# Shaping a nanobody against a bacterial aldolase

The target is 2-dehydro-3-deoxy-6-phosphogalactonate aldolase from Gammaproteobacteria: MNKLFSQYLQQNPIIAILRGIQPQNCLAISQILYDLGIRIIEVPLNSPNPFISIQRLADTFQHKAIIGAGTVLTDQQVEQVYQAGGKIIIAPNLDLQVGIAAKQRQMLWLPGVFTPSEAFLALNHGADALKIFPAEAISPQTIKAWRTVLPVTSKLIAVGGINHHNIHLYLTYCDGIGIGNGLFNVGDDTATVLNKTKSILQTIN

The starting binder is a 113-residue nanobody: DVQLVESGGGLVQPGGSLRLSCAASESISSIRYLAWYRQGPGEQRELVAVINKYGDTRYADSVKGRFTISRDNAKNMVYLLMSNLRPEDTAVYYCNRKFFEPWGQGTQVTVSS

Folding the sequences together gives this model.
């Protein structure tokens, strides 16, 4: 799983965040993202019926993309994502019980961190990548400084406030970028998602 | 697909320097991560240096301050400048896109008095 995750980030560094997606829309929206080259998709658990959406996505994309959940705050939620067929657990914070639950199920675990101390704690407990959140509150130069002490194998994913204007600044020092509103807002039709996603991908190409 | 061919290995004394080259069959300008790996006798292959498409570099602790990775997109070349070499640096060195298979033949570096 970690090897596949790393290969997908090398090919396309975008993690799609489908906050607020409805189960009836998730397949059509995700197919557009997939066709444009996105291979990692998360459904935040504060979305409507998120486990139904995750199940539908996992059933459709299980061998073609990595599907999972964001805003995972508890070990019970990790179990629910696992039962839905999710493979990646993304959190806004560093909760070791969430990490333990994810790693026990051989899932990817991306805890939110904002300091080097949190980063090292997460890595020491098996984090597959570090979610730097909210990224807009930390300069790219600060992330560069983290790189001087983090293991060379560490993966950094910048999330929060990243758009087509600033994405290249964070990609200089990060391995991936999590994008929500820049790809999908509640109420967007498929044409809107296509245009938004093309705009982001053109900027990073 | 892009083929990467390593060269520049050889026998060198402890404390010496050596430059490894990696020639790409086509443009590397869009490749997000290029890396040097090494594999010593009976050991697993390890990542020693990474350079991304923006020029940012990262190094394993065992080689920091001694090794320098660079890329020349105009010539489709990746380089590894190794200085202050130690016997522990003896290995077959491989150039590859980070996280990709298959591997090339590699180039042997031997550090011995």
């Amino acid at each position: 799983m970690n090897k596949l995750f790393s290969q997908y980030l090398q090919q396309n560094p975008i993690i799609a965040i489908l906050r607020g997606i409805q189960p009836q829309n998730c397949l059509a929206i995700s197919q557009i993202l997939y066709d444009l080259g996105i291979r990692i998709i998360e459904v935040p658990l504060n979305s409507p019926n998120p486990f139904i959406s995750i199940q539908r996505l996992a059933d459709t994309f299980q061998h073609k993309a990595i599907i999972g959940a964001g805003t995972v705050l508890t070990d019970q939620q990790v179990e629910q994502v696992y039962q839905a067929g999710g493979k990646i657990i993304i959190a806004p914070n560093l909760d070791l019980q969430v990490g333990i639950a994810a790693k026990q199920r051989q899932m990817l675990w991306l805890p939110g961190v904002f300091t080097p101390s949190e980063a090292f704690l997460a890595l020491n407990h098996g984090a597959d990548a570090l979610k730097i959140f909210p990224a807009e509150a930390i300069s790219p130069q600060t992330i560069k400084a983290w790189r001087t002490v983090l293991p060379v194998t560490s993966k950094l994913i910048a999330v929060g406030g990243i758009n087509h204007h600033n994405i290249h600044l964070y990609l200089t020092y990060c391995d991936g970028i999590g994008i929500g509103n820049g790809l999908f807002n509640v109420g967007d039709d498929t044409a809107t998602v296509l245009n938004k996603t093309k705009s982001i991908l053109q900027t990073i190409n | 697909d892009v083929q990467l061919v390593e060269s520049g290995g050889g026998l060198v004394q402890p404390g010496g320097s050596l430059r490894l080259s990696c020639a790409a069959s086509e443009s590397i300008s869009s490749i997000r991560y290029l890396a040097w790996y090494r594999q010593g006798p009976g050991e697993q292959r390890e990542l020693v240096a990474v350079i991304n498409k923006y020029g940012d570099t990262r190094y394993a602790d065992s080689v920091k301050g001694r090794f320098t990775i660079s890329r020349d997109n105009a010539k489709n070349m990746v380089y590894l400048l190794m200085s202050n070499l130690r016997p522990e640096d003896t290995a077959v060195y491989y150039c590859n896109r980070k996280f990709f298979e298959p591997w090339g033949q590699g180039t042997q570096v031997t550090v011995s008095s």

The site includes a target helix carrying Lys3, Gln7 and Gln10, the loop residue Pro13, a stretch from Arg147 to Lys155, and another from His168 to Asp175. Nanobody residues are numbered sequentially, without an antibody numbering scheme. All structures and effects here come from prediction, and none has been measured. Each design is built on, and compared with, the best so far, called the current lead.

## CDR1 and the CDR2 arginine

What does R32F, an aromatic ring in place of a CDR1 arginine, do? It is predicted to impair binding severely. The binder's Arg32 rests against the target's Gln10 and Pro13, whereas the variant has no reliable placement. The contacts do not reveal why the ring fails in this sequence.

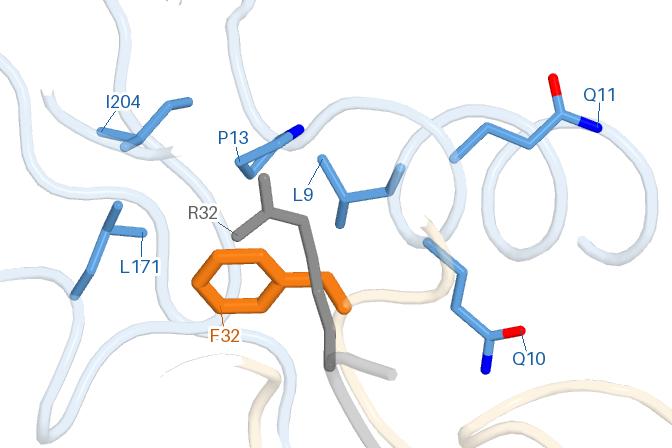
R32F near the target's Gln10 and Pro13, with the old side chain gray, the new one orange and target residues blue. Dashes in these pictures mark polar contacts in a single prediction; some don't hold up in repeat predictions, and the text doesn't count them.

How does R58V in CDR2 fare? It scores far below the current lead. Although the binder's Arg58 sits close to the like-charged target Arg147, it forms a salt bridge with the target's Asp175 and a hydrogen bond to the Ser154 backbone. Valine can supply neither, which probably explains why no convincing complex emerges.

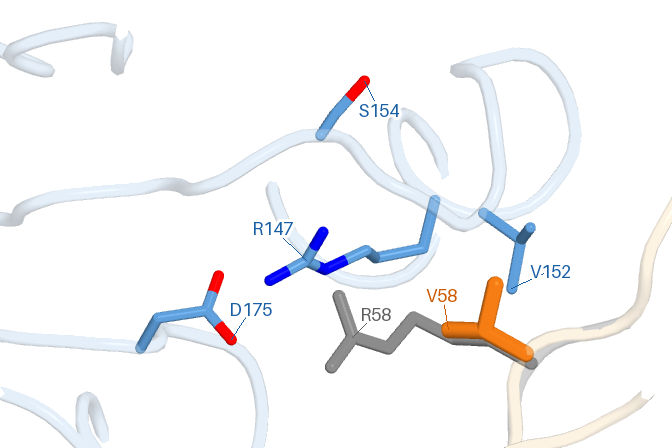
R58V laid onto the earlier pose, with the target's Arg147, Ser154 and Asp175.

What follows from Y33Q in CDR1? It is predicted to improve binding and becomes the current lead. Glutamine gives up tyrosine's packing and its hydrogen bond to the target's Cys174 backbone, but still hydrogen-bonds to Asp175 and, through its own backbone, to Gln10. The binder's Arg32 gains a backbone hydrogen bond to that same glutamine. A slimmer polar side chain may let the loop settle more comfortably.

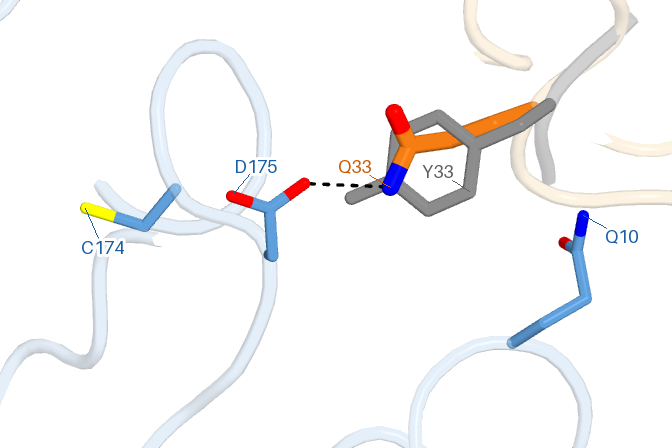
Y33Q with the target's Gln10, Cys174 and Asp175.

## CDR3 and the binder's Asn52

How does the charge reversal R97E in CDR3 compare? It is predicted to be tolerated, with no real gain, so the lead stands. Both side chains only graze the target's Gln10, which suggests that charge matters little here. Elsewhere, the binder's Phe100 gains packing on the target's Gln11, while Arg32 loses its new hydrogen bond.

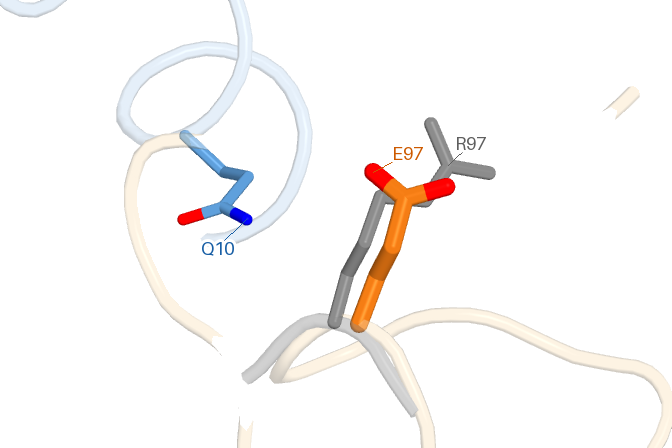
R97E beside the target's Gln10.

What happens with N52W in CDR2? This substitution is computed to be highly unfavorable, and the binder finds no dependable pose. Its Asn52 hydrogen-bonds to the target's Thr172 backbone, and the much larger tryptophan probably cannot reproduce that bond in the space available.

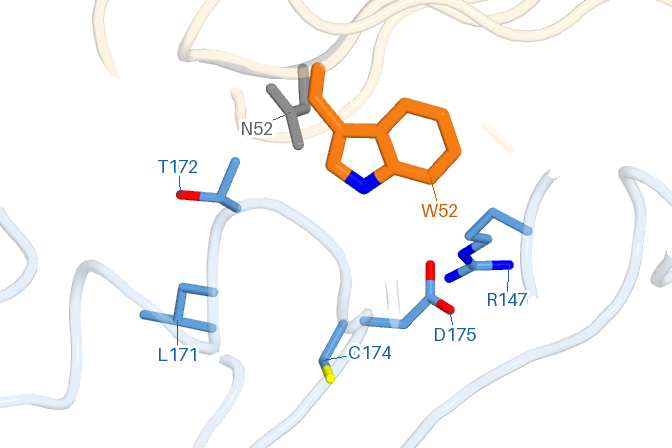
N52W with the target's Leu171, Thr172 and Asp175.

And K98L in CDR3? It is predicted to boost binding and is carried forward. Leucine packs against the target's Gln10, where lysine made a backbone hydrogen bond, and the binder's Arg32 also loses its backbone bond to that residue. Meanwhile, the binder's Arg58 gains packing and a hydrogen bond to the backbone at the target's Val152, so part of the benefit may come from a shift in seating.

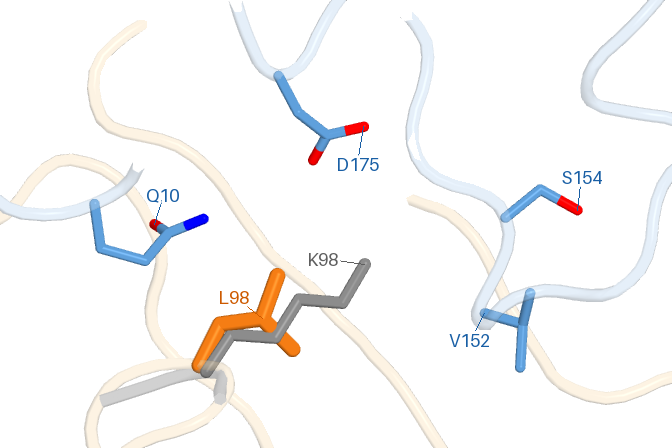
K98L with the target's Gln10, Val152 and Asp175.

## CDR2 and its neighboring loops

What is the effect of V50F+D56N+Y59E+F99I? The design scores far below the current lead. In CDR2, Phe50 loses valine's faint contact with the target's Val152, Glu59 still just brushes it, and Asn56 packs on the target's Thr172 as well as Tyr173. In CDR3, Ile99 keeps the target's Ser6 but loses Lys155. That lost packing could matter, but no substitution can be singled out.

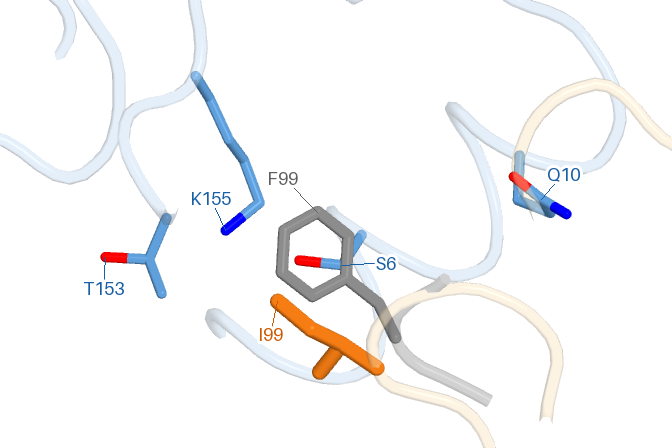
F99I with the target's Ser6 and Lys155.

What about Y54F, which removes a CDR2 hydroxyl? It is predicted to diminish binding. Both rings lie against the target's Leu171 and Thr172, so the contacts leave the drop unexplained.

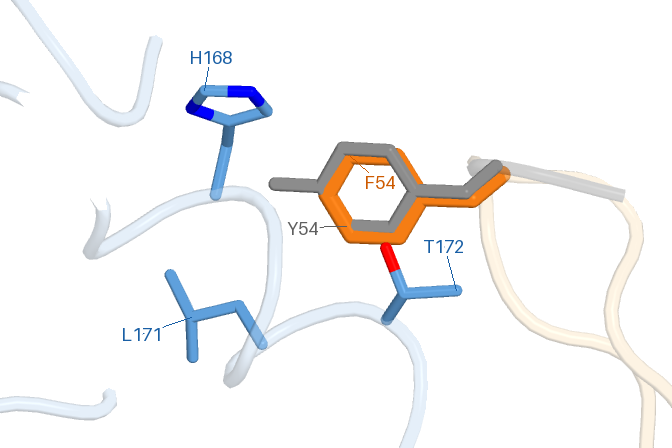
Y54F with the target's His168, Leu171 and Thr172.

Where does R32G+Y54I+Y59L+F100Y land? It is predicted to be very damaging and yields no trustworthy pose. In the lead, Arg32 packs on the target's Pro13 and hydrogen-bonds to the Ile204 backbone, Tyr54 covers Leu171 and Thr172, and Phe100 lies along Gln7, Gln10 and Gln11. The binder's Tyr59 hardly contributes a contact. Removing both the arginine side chain and the ring at 54 is a plausible, unproven cause.

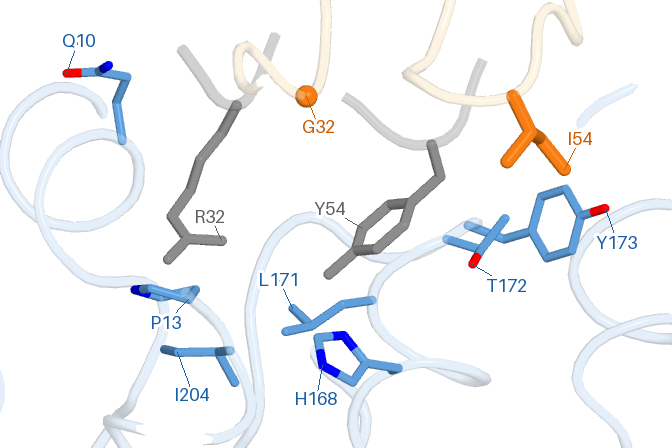
R32G+Y54I with the target's Pro13, Leu171, Thr172 and Ile204.

How does R32Q+Y54L+R58Y+E101D compare? It scores far below the lead, and its placement is uncertain. Besides altering binder positions 32 and 54, it removes the arginine paired with the target's Asp175 and shortens the glutamate paired with the target's Lys3. Salt bridges depend on reach as well as charge, but these effects cannot be separated.

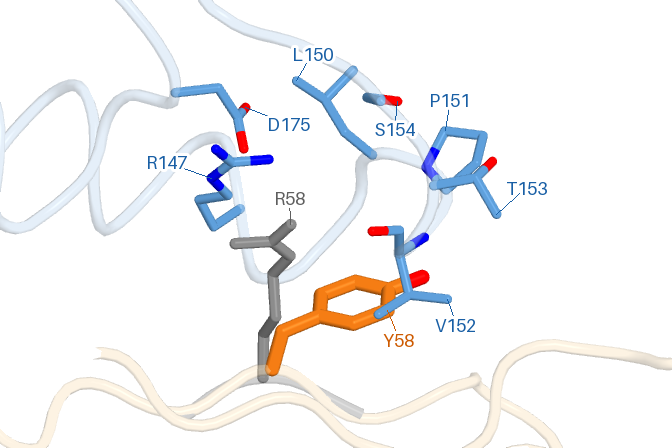
R58Y laid onto the earlier pose, with the target's Arg147, Val152 and Asp175.

What does D56A in CDR2 bring? It is computed to be favorable and takes over as the current lead. Aspartate packs on the target's Tyr173 without a salt bridge, while alanine packs on both Thr172 and Tyr173. A small nonpolar group probably avoids the cost of stripping water from an unpaired charge. The binder's Glu101 loses some packing on the target's Lys3.

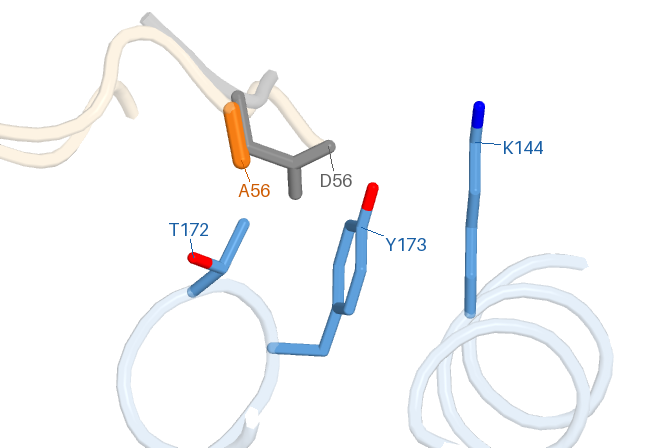
D56A with the target's Thr172 and Tyr173.

What comes of R32S+Y54D+L98G+F100H? The combination is predicted to impair binding sharply, with no credible complex. All the replaced residues pack on the target: Arg32 on Pro13, Tyr54 on His168, Leu171 and Thr172, Leu98 on Gln10, and Phe100 on the glutamines of that helix. Smaller or more polar replacements probably provide too little surface, though their individual shares are unknown.

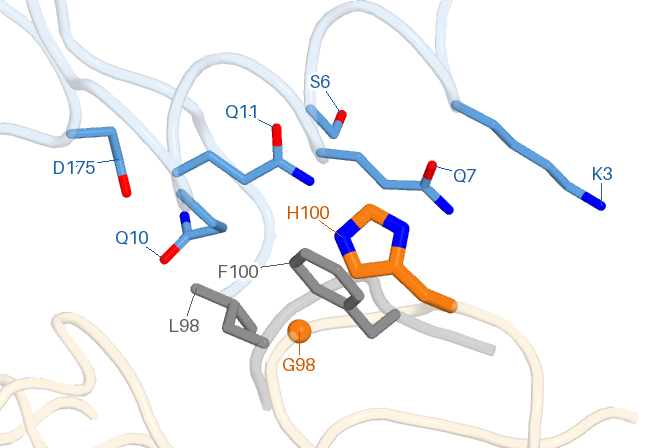
L98G+F100H laid onto the earlier pose, with the target's Gln7, Gln10 and Gln11.

How does Y54T do alone? It scores far below the current lead. Threonine only skims the target's Thr172, leaving His168 and Leu171 uncovered. The binder's Lys53 also loses its hydrogen bond to the target's Ile204 backbone, and Ala56 loses Thr172, although Glu101 regains packing on Lys3. A large ring at 54 seems to help seat the surrounding loop.

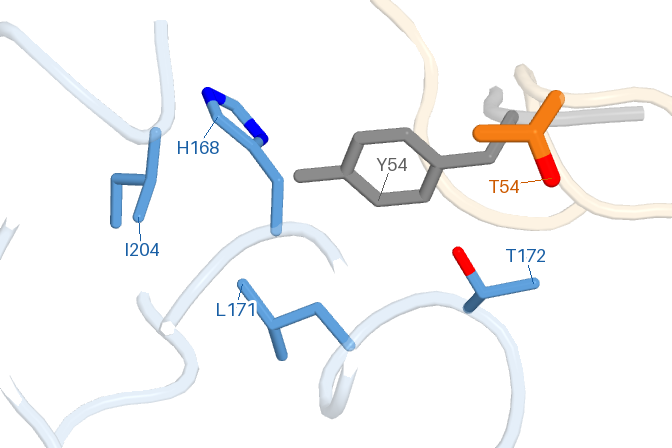
Y54T with the target's His168, Leu171, Thr172 and Ile204.

## Aromatic and polar positions across the loops

What does R32F+Y54F+R97K+F100W produce? It is predicted to be advantageous and becomes the current lead. Phe32 extends the packing from the target's Pro13 to Leu171 and Asp175, and Phe54 keeps Leu171 and Thr172 but leaves His168. Lys97 now packs on the target's Gln10, which the binder's Gln33 and Trp100 no longer pack against, while Trp100 retains Gln7 and Gln11. The binder's Glu101 regains packing on Lys3.

R32F and Y54F each scored below earlier leads when made alone, so their effects appear to depend on the surrounding sequence. The gain belongs to the combination.

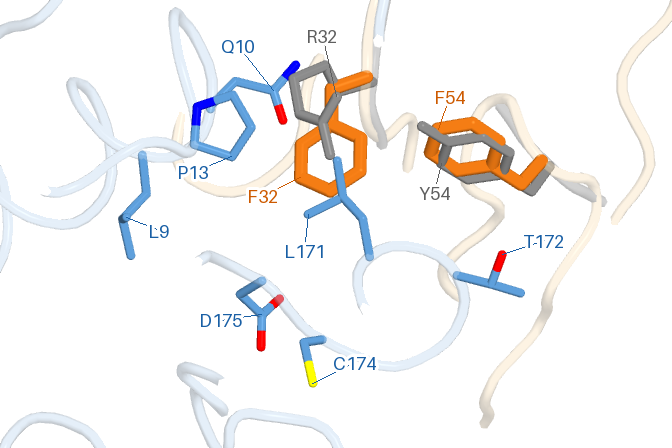
R32F+Y54F with the target's Pro13, Leu171, Thr172 and Asp175.

What is the result of Y59F in CDR2? It scores about level with the lead and is not kept. Either ring makes only glancing contact with the target's Val152, so the hydroxyl seems to matter little.

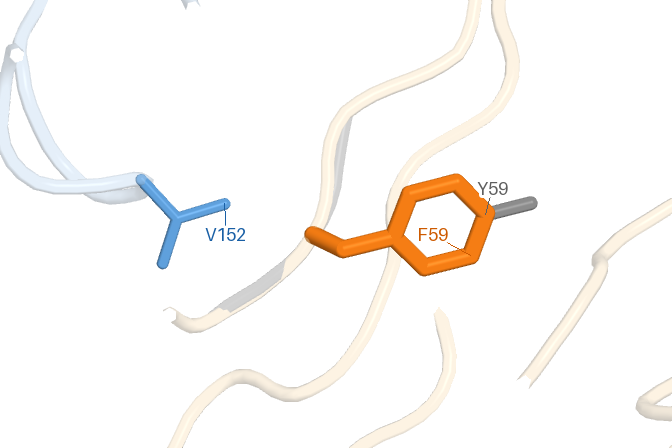
Y59F beside the target's Val152.

What does R58Y do by itself? It is predicted to diminish binding greatly, and no reliable pose remains. The binder's Arg58 packs on the target's Arg147 and Val152, hydrogen-bonds to the Val152 backbone and pairs with Asp175. Since tyrosine fails as valine did, bulk seems no substitute for arginine's charge and hydrogen bonding.

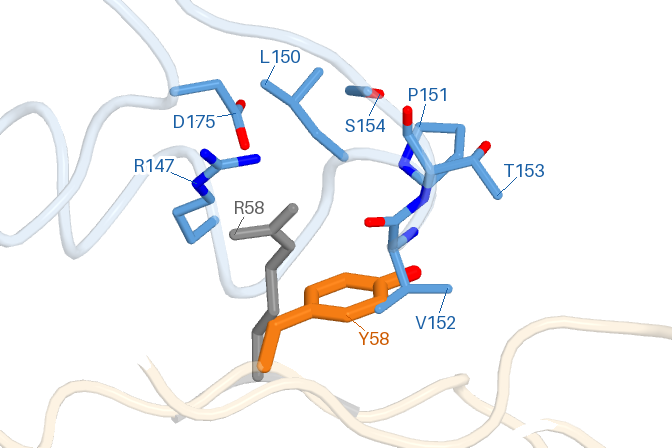
R58Y laid onto the earlier pose, with the target's Arg147, Val152 and Asp175.

And N52G in CDR2? It is computed to be unfavorable, so the lead is unchanged. Glycine loses the hydrogen bond to the target's Thr172 backbone. New packing between the binder's Phe54 and the target's His168, and a backbone hydrogen bond from Leu98 to the target's Gln10, apparently do not compensate.

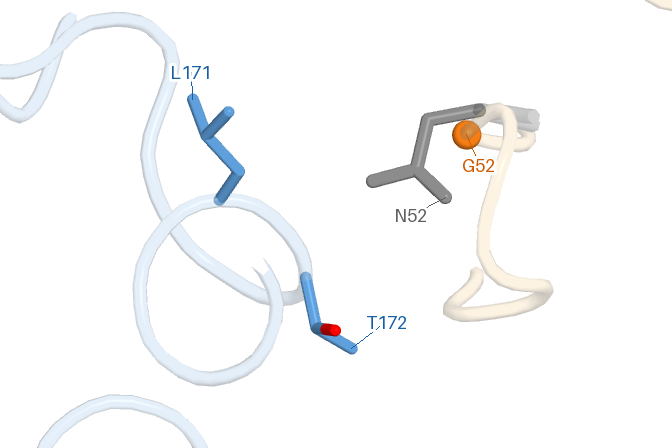
N52G with the target's Leu171 and Thr172.

## What the target wants from a binder

The best design carries R32F+Y33Q+Y54F+D56A+R97K+K98L+F100W and scores far above the start, with a confidently predicted interface.

Its sequence is: DVQLVESGGGLVQPGGSLRLSCAASESISSIFQLAWYRQGPGEQRELVAVINKFGATRYADSVKGRFTISRDNAKNMVYLLMSNLRPEDTAVYYCNKLFWEPWGQGTQVTVSS

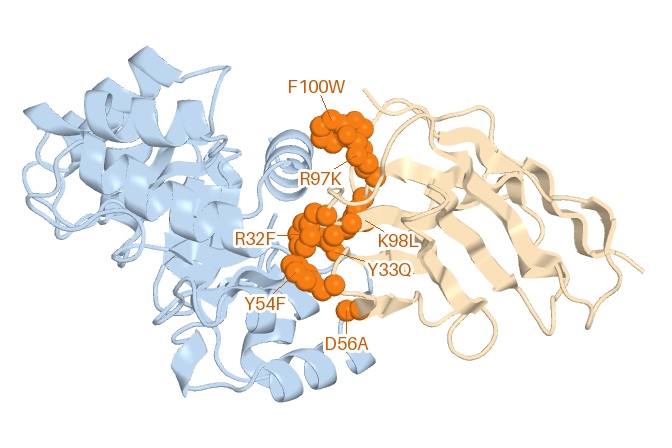
The whole final complex, with the target pale blue, the binder pale orange and side chains that differ from the start as orange spheres.

The predictions favor polar anchors surrounded by packing. The binder's Arg58 and Gln33 both engage the target's Asp175, while Asn52 and Lys53 hydrogen-bond to the target backbone at Thr172 and Ile204. Around these, the models prefer an aromatic ring at binder position 54 over the target's Leu171 and Thr172, and a small, uncharged alanine at 56 against Tyr173. Phenylalanine at 32, over the target's Pro13, is supported only together with its accompanying substitutions.

In CDR3, leucine is favored over lysine at 98. The best design also lays Phe99 against the target's Ser6 and Lys155, sets Trp100 along Gln7 and Gln11, and pairs Glu101 with Lys3, though none of these is tested alone. Binder positions 59 and 97 appear more forgiving.

The predictions argue against replacing the binder's Arg58, trading Asn52 for something bulky or for glycine, and removing the ring at 54.